# Nanobody substitutions against an SseB N-terminal domain protein

A glycine, offering only bare backbone, lies in a loop at this binding site, near a short strand and a helix bearing a tryptophan and two glutamines. The target is an SseB protein N-terminal domain-containing protein from Comamonadaceae, and the binder is a nanobody, numbered sequentially along its chain. All structures and changes in binding described here are computed, not measured.

Target: MSSDILTALESKLQSAQQGQCSAPELFEEMLASQIIVLLDKPIAEDGRWDPTARPLTLNSPNGFAVMALFTMHEKAAPWVQQAPAHVHALFVDFAWIVRGLAPQVGLVINPGDALGLELQPETAQKLAVAARNLPTA

Starting nanobody: QVQLVESGGGLVQVGGSLRLSCVVSGSISNLYIMGWYRQAPGKRREMVADIINAERTYYAGSVKGRFTISRDNAKKTSYLQMNNVKPEDTGVYYCRLNSVGRYWGQGTQVTVSS

Here is the predicted structure of the unmutated complex.
């Protein structure tokens, strides 16, 4: 996907910011999407998340930790430059991430970007419930 | 609850120097990116400089070699040193912080006069 064209998720994020997309529509797209996580250890040989690797985490001004997620590599690049230990980018299912997320941790998609979105821990947990009801591979 | 407080703007003569400061207050992430933008009357807001860390700085072509961005992480402050200013540097200068969200200062006027 080129940087000149929005991904499906990015299009929904833009639409939601413009009042053109409901929260349920956005969440449905998120749960169907793959997304980039930045890890502090190399991707495992089988292409999966190394269980000892920790994702890039930020502190929200709203008082909780958030896992940083990115819709494309260009959104992640400045954060890799600031936190070079987290250089290891992996595409993962968003649904898989929320099912495994600690209850007190939120999410931030595209931190600091115009197409950014913070999710409170409570919202992420509701998405985890919804993810359990999805047909998975 | 995140606030950016700018200072150091004002009137400066062509060829002169001015130093802008931006202090971040409030509870923010352990990681953040700071920058400076400017807007002249009738023009769009444009990037002037970004600083990711002390070794990773980026500048608009129009200011490269004249302006220097720096940061003091202990003080949560960025600085924009403006040297050899030109009339086209006149405008409102905005501090920007990228963290979990994206935050802007209120802006500080810089006016370059002959």
């Amino acid at each position: 996907m080129s940087s000149d064209i929005l991904t499906a998720l990015e299009s929904k994020l833009q639409s939601a910011q413009q009042g053109q997309c409901s929260a349920p529509e956005l969440f449905e797209e998120m749960l169907a999407s793959q997304i980039i996580v930045l890890l502090d250890k190399p991707i495992a040989e089988d292409g999966r998340w190394d269980p000892t690797a920790r994702p890039l985490t930020l502190n929200s001004p709203n008082g909780f930790a958030v896992m940083a997620l990115f819709t494309m590599h260009e959104k992640a690049a400045p954060w890799v430059q600031q936190a070079p230990a987290h250089v290891h980018a992996l595409f993962v299912d968003f649904a898989w991430i929320v099912r495994g997320l600690a209850p007190q941790v939120g999410l931030v998609i595209n931190p600091g970007d115009a197409l950014g979105l913070e999710l409170q821990p409570e919202t992420a947990q509701k998405l985890a419930v919804a993810a359990r009801n999805l047909p998975t591979a | 609850q995140v606030q950016l407080v700018e200072s150091g703007g004002g009137l400066v003569q062509v060829g002169g120097s001015l130093r802008l400061s931006c202090v971040v207050s409030g509870s923010i992430s352990n990681l953040y990116i700071m920058g400076w933008y400017r807007q002249a009357p009738g023009k769009r807001r444009e990037m002037v400089a970004d600083i990711i860390n002390a070794e990773r700085t980026y500048y608009a072509g129009s200011v490269k070699g004249r302006f220097t961005i720096s940061r003091d992480n202990a003080k949560k402050t960025s600085y924009l040193q403006m040297n050899n200013v030109k009339p086209e540097d006149t405008g409102v200068y905005y501090c920007r912080l990228n963290s979990v969200g994206r935050y802007w200062g209120q802006g500080t006027q810089v006016t370059v006069s002959s």

Each mutant is compared with the reference, the best design up to that point. Substitutions are always in the binder.

1. The first mutant changes G to L at position 101 and Y to W at position 103, and is predicted to bind worse than the reference. These CDR3 residues originally graze the target's G112 and P61, respectively. The mutant cannot be placed reliably, so its contacts are unknown, although both substitutions add bulk.

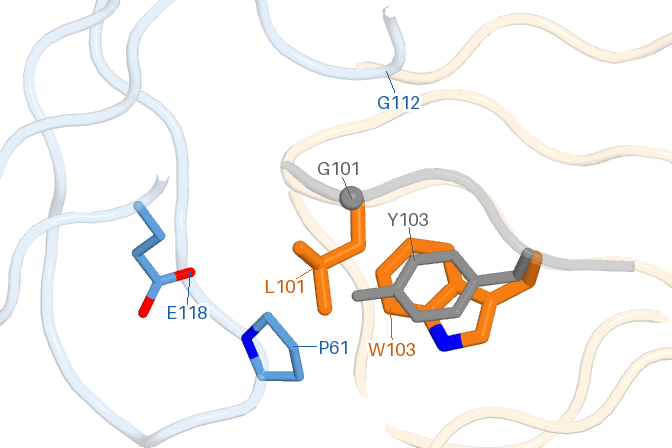
G to L at 101 and Y to W at 103 near target P61, G112 and E118, with old side chains gray, new ones orange and target residues blue. Throughout, dashed lines are the polar contacts of just the one model drawn; a bond that most other predictions lack is treated as absent in the text.

2. Where V becomes Y at position 100 and G becomes S at position 101, predicted affinity slips. V100 rests against the target's L58, S60, P61, V66, V108 and E118, and forms a backbone hydrogen bond with G112. A ring may fit this largely nonpolar patch poorly, but no dependable pose emerges and neither substitution is isolated.

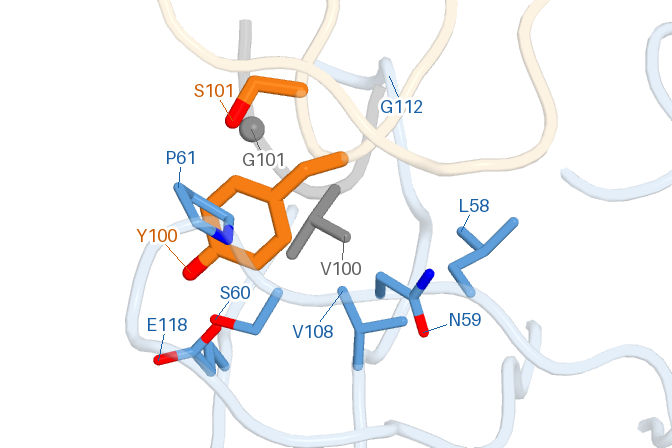
V to Y at 100 and G to S at 101, with target L58, P61, V108 and G112.

3. Once V is changed to I at position 100, affinity is expected to be lower. Isoleucine keeps valine's branched, nonpolar character and adds only one carbon. Its placement is uncertain, and the contacts do not explain why it fares worse in this background.

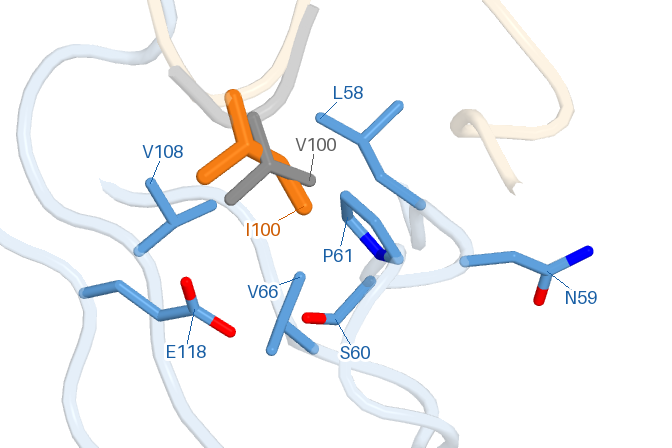
V to I at 100, with target L58, V66, V108 and E118.

4. With L to V at position 31 and Y to G at position 32, modelled binding falls. In CDR1, L31 lies against the target's L58 and Q82, while the backbone of Y32 hydrogen-bonds to Q82. The mutant has no reliable pose; shorter reach or a looser loop could be responsible.

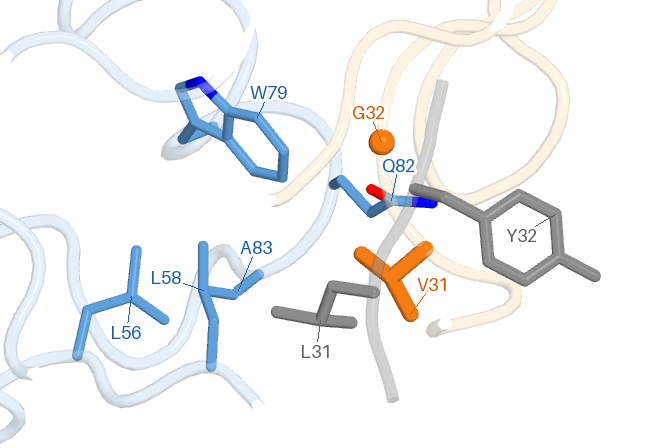
L to V at 31 and Y to G at 32, overlaid on the reference pose, with target L58, W79 and Q82.

5. With N to L at position 98, the binder appears in the model to hold the target less tightly. N98 touches the target's G112 and hydrogen-bonds to its backbone, a bond leucine's side chain cannot make. That may matter in this background, though the mutant's contacts are unresolved.

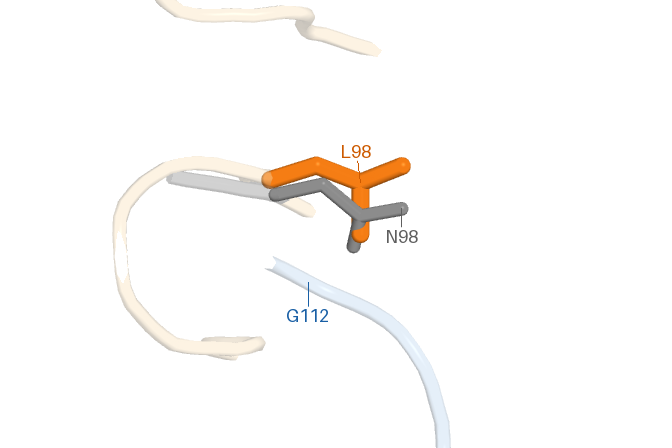
N to L at 98, with target G112.

6. The mutant with I to L at position 33 is predicted to bind worse than the reference. I33 sits on P78 and W79 of the target helix, and the mutant finds no convincing pose. Since the two side chains are isomers, shape probably matters here as well as hydrophobicity.

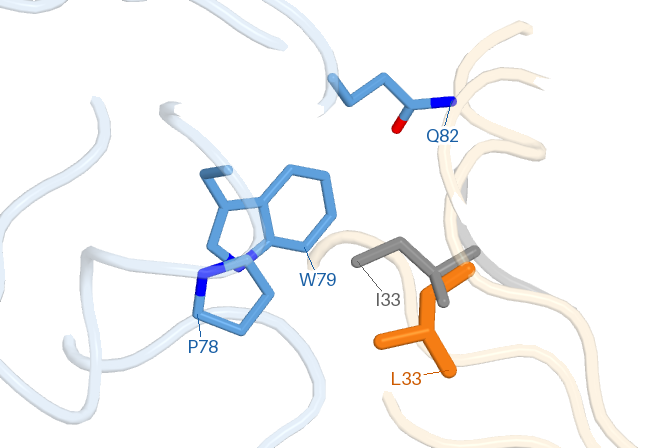
I to L at 33, overlaid on the reference pose, with target P78, W79 and Q82.

7. Where I becomes Y at position 52 and N becomes L at position 98, predicted affinity climbs. Y52, in CDR2, keeps the target's P78 and Q81 but gives up isoleucine's contacts with Q82, which binder I33 now touches. L98 still meets G112, without the hydrogen bond. Because L98 alone fared worse, the gain points to tyrosine, whose broad ring may suit the helix surface. Both substitutions are carried forward.

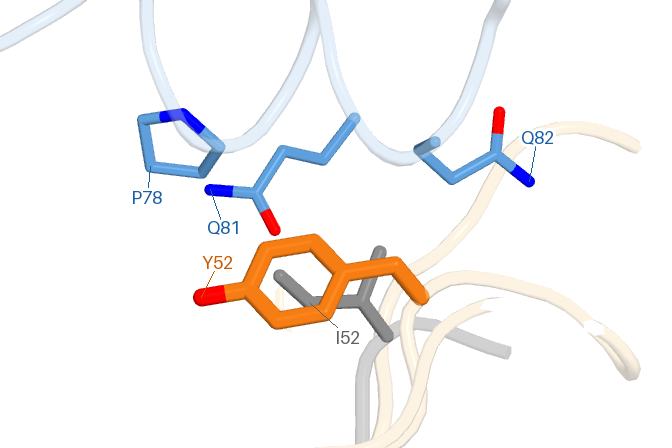
I to Y at 52, with target P78, Q81 and Q82.

8. Once I is changed to W at position 28 and L to Y at position 98, affinity is expected to be far lower. I28 only brushes the target's N59, and L98 lies against G112. Either ring might crowd its loop, but without a trustworthy pose the cause stays open.

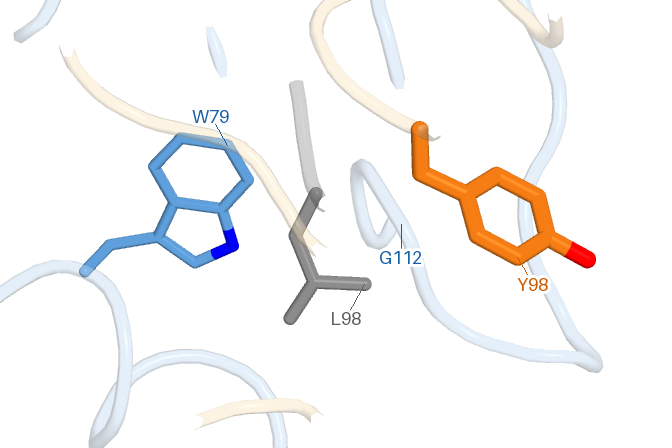
L to Y at 98, with target W79 and G112.

9. With S to Y at position 29, modelled binding rises. Serine touches only the target's L58 and N59; tyrosine also reaches S60, P61, V66 and V108 and hydrogen-bonds to E118. Its ring seems to cover the nonpolar patch, taking over L58 and V108 from binder V100. Binder N30 gains a hydrogen bond to the N59 backbone, and S27 replaces V2 against P61. This mutant becomes the reference.

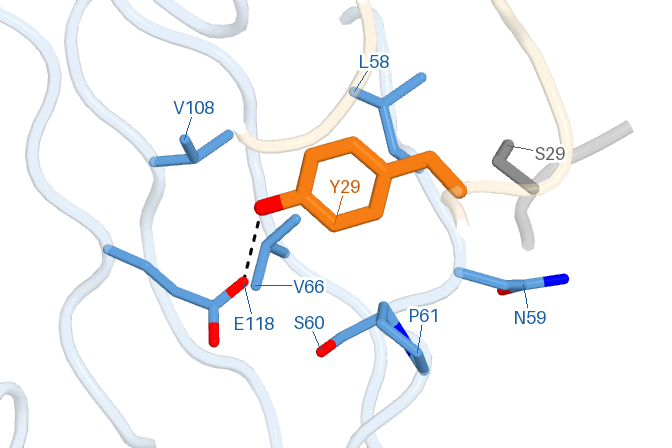
S to Y at 29, with target L58, P61, V66, V108 and E118.

10. With R to N at position 102, the binder appears in the model to hold the target far less tightly. Both residues merely skim the target's G112, so local contacts explain little. Elsewhere, binder Y29 loses V66 and V108, and binder N53 loses its hydrogen bond to the Q82 backbone, suggesting a wider shift.

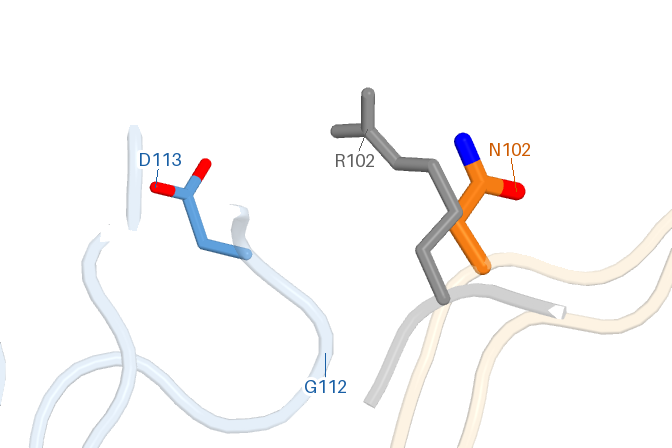
R to N at 102, with target G112 and D113.

11. A mutant combining N to Q at position 30, R to L at position 56 and G to H at position 101 is predicted to bind far worse. In the reference, N30 bonds to the target's N59 backbone, R56 lies along Q81 and P84, and G101 grazes G112. The pose becomes uncertain, and the loss cannot be assigned to one substitution.

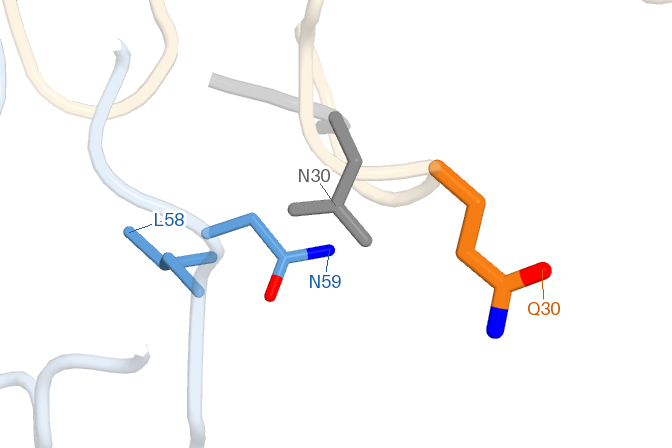
N to Q at 30, with target L58 and N59.

12. Where L becomes A at position 98, predicted affinity climbs. Alanine retains the contact with the target's G112, and no other contact changes. A methyl group may be easier to accommodate against this backbone than leucine's longer branch. A98 joins the reference.

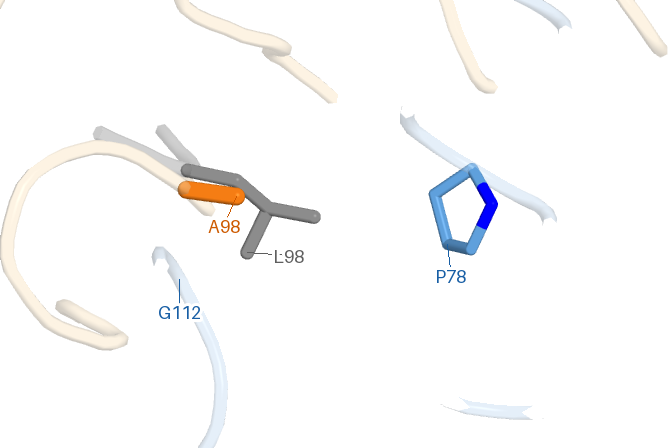
L to A at 98, with target P78 and G112.

13. Once L is changed to S at position 31, affinity is expected to be far lower. L31 bridges the target's L58 and Q82, on the strand and helix respectively. No pose is dependable, but small, polar serine presumably cannot fill that space, consistent with the earlier valine mutant.

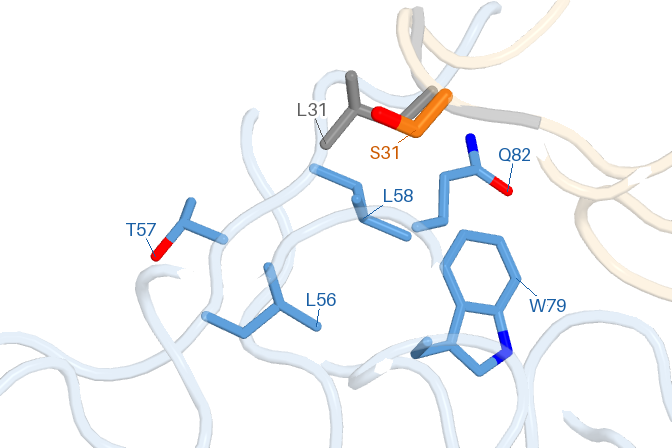
L to S at 31, with target L58, W79 and Q82.

14. With S to G at position 99, modelled binding falls sharply. S99 pairs with the target's G112 through a backbone hydrogen bond, which glycine could in principle retain. The mutant cannot be positioned reliably, and added flexibility in CDR3 is one possible reason.

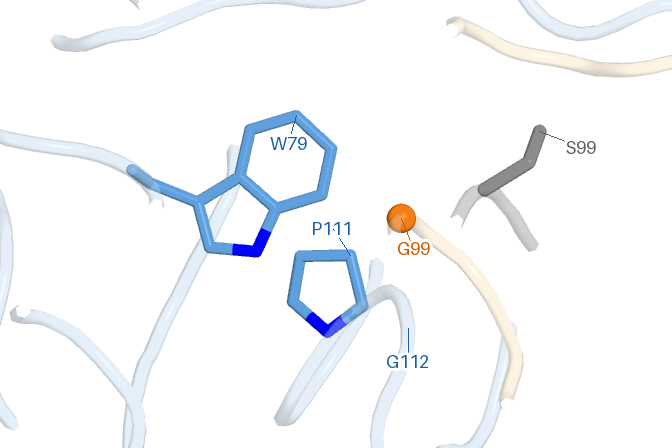
S to G at 99, overlaid on the reference pose, with target W79, P111 and G112.

15. With S to A at position 27 and R to K at position 102, the binder appears in the model to hold the target far less tightly. S27 touches the target's P61, and R102 skirts G112, D113 and A114. The new contacts are unresolved, and keeping the positive charge does not protect this pair.

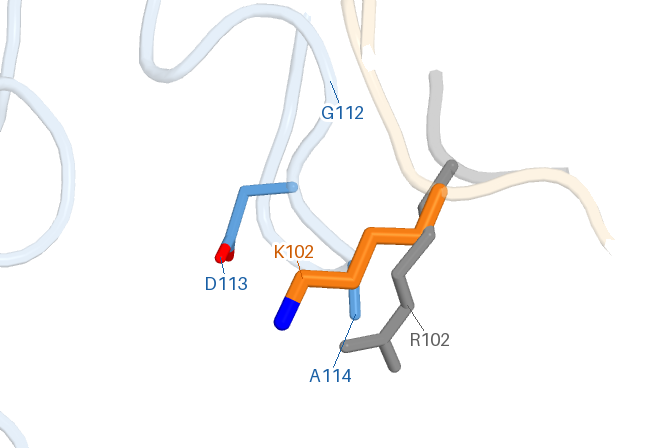
R to K at 102, overlaid on the reference pose, with target G112, D113 and A114.

16. A mutant combining Y to S at position 29, A to E at position 54 and V to I at position 100 is predicted to bind far better. S29 keeps only the target's L58. Where V100 had only its backbone bond to G112, I100 adds contacts with L58, S60, V108 and E118. Binder R102 settles against G112, while S27 leaves P61 and N30 loses its backbone pairing with N59. Position 54 makes no steady contact either way. Positions 29 and 100 seem to compete for one patch, but no substitution is isolated, and isoleucine fared worse in the starting background. All three are kept.

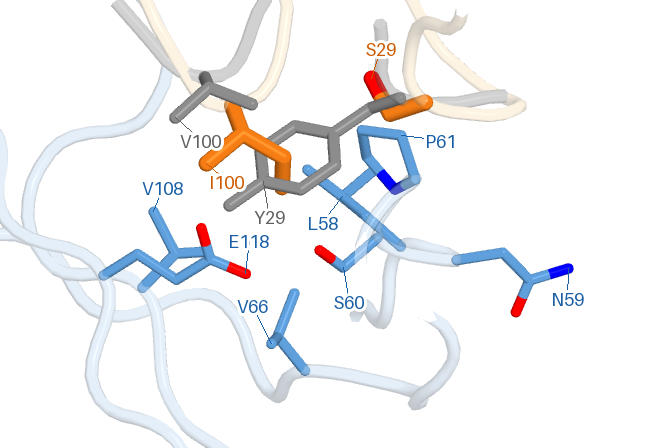
Y to S at 29 and V to I at 100, with target L58, S60, V108 and E118.

17. Where N becomes S at position 30 and I becomes N at position 100, predicted affinity drops steeply. N30 bonds to the target's N59 backbone, and I100 covers L58 and V108. The mutant lacks a reliable pose; either shorter reach at 30 or an amide on the nonpolar patch could be the cause.

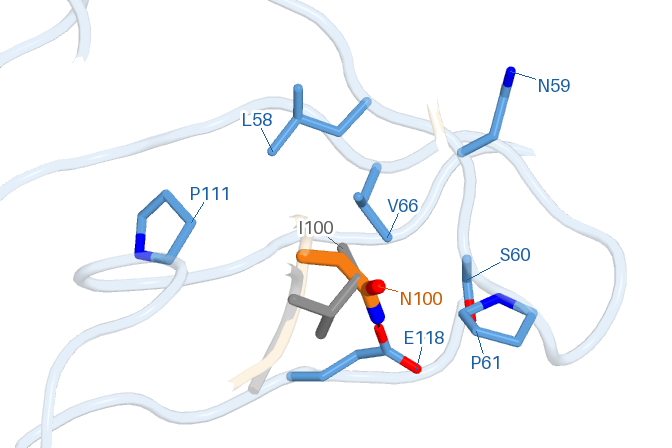
I to N at 100, with target L58, P61, V66 and E118.

18. Once N is changed to Q at position 30 and A to Y at position 98, affinity is expected to be far lower. Q30 keeps the target's N59, adding L58 and a hydrogen bond to the T57 backbone. Y98 reaches P78 as well as G112, and binder S27 regains P61. These added contacts do not explain the loss, though each substitution also appeared in an earlier unfavorable mutant.

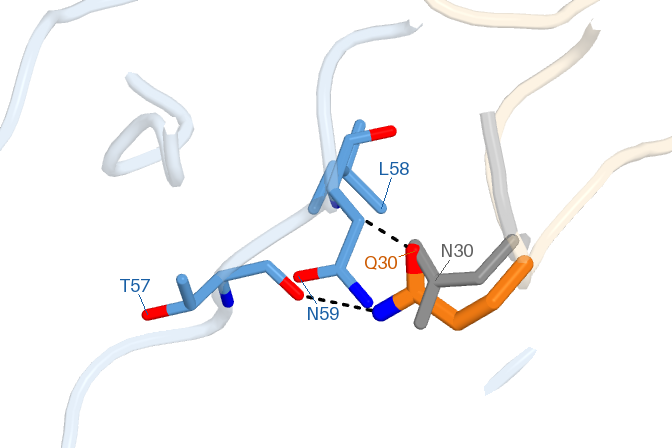
N to Q at 30, with target T57, L58 and N59.

The best design is mutant 16, which has a confidently modelled interface and is predicted to bind far better than the start. It differs by Y52, E54, A98 and I100.

Final nanobody: QVQLVESGGGLVQVGGSLRLSCVVSGSISNLYIMGWYRQAPGKRREMVADIYNEERTYYAGSVKGRFTISRDNAKKTSYLQMNNVKPEDTGVYYCRLASIGRYWGQGTQVTVSS

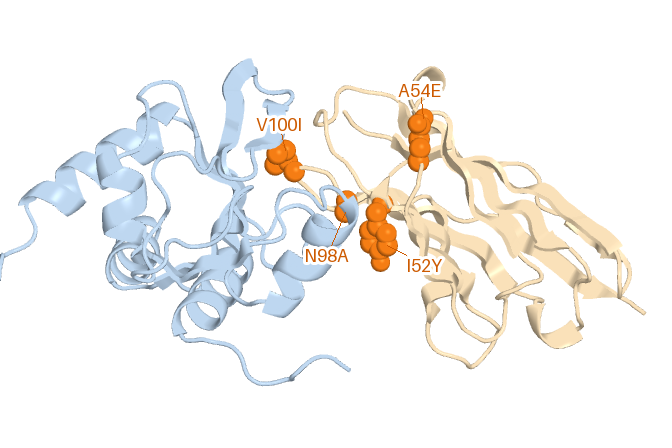
The final complex, with the target pale blue, the binder pale orange and side chains that differ from the start as orange spheres.

The predictions favor a binder that engages three parts of this target. Along the helix from P78 to Q82, they favor isoleucine at binder position 33, tyrosine at 52 and leucine at 31, which also reaches L58; binder N53 and R56 add hydrogen bonds. At the G112 loop, they favor backbone pairing through 99 and 100, with serine at 99, small alanine at 98 and arginine at 102. On the patch around L58 and V108, they favor one hydrophobic occupant, best supplied here by isoleucine at 100 with serine at 29, while binder N30 bonds to the neighboring N59 backbone.

They disfavor shrinking 31, reshaping 33, glycine at 99 and replacing arginine at 102. Tyrosine at 98, tyrosine or asparagine at 100, and replacements at 30 or 101 also fare poorly, though only ever tested in combination. Additional contacts do not guarantee better predicted binding, and a substitution that fails in one background may belong to a better design in another.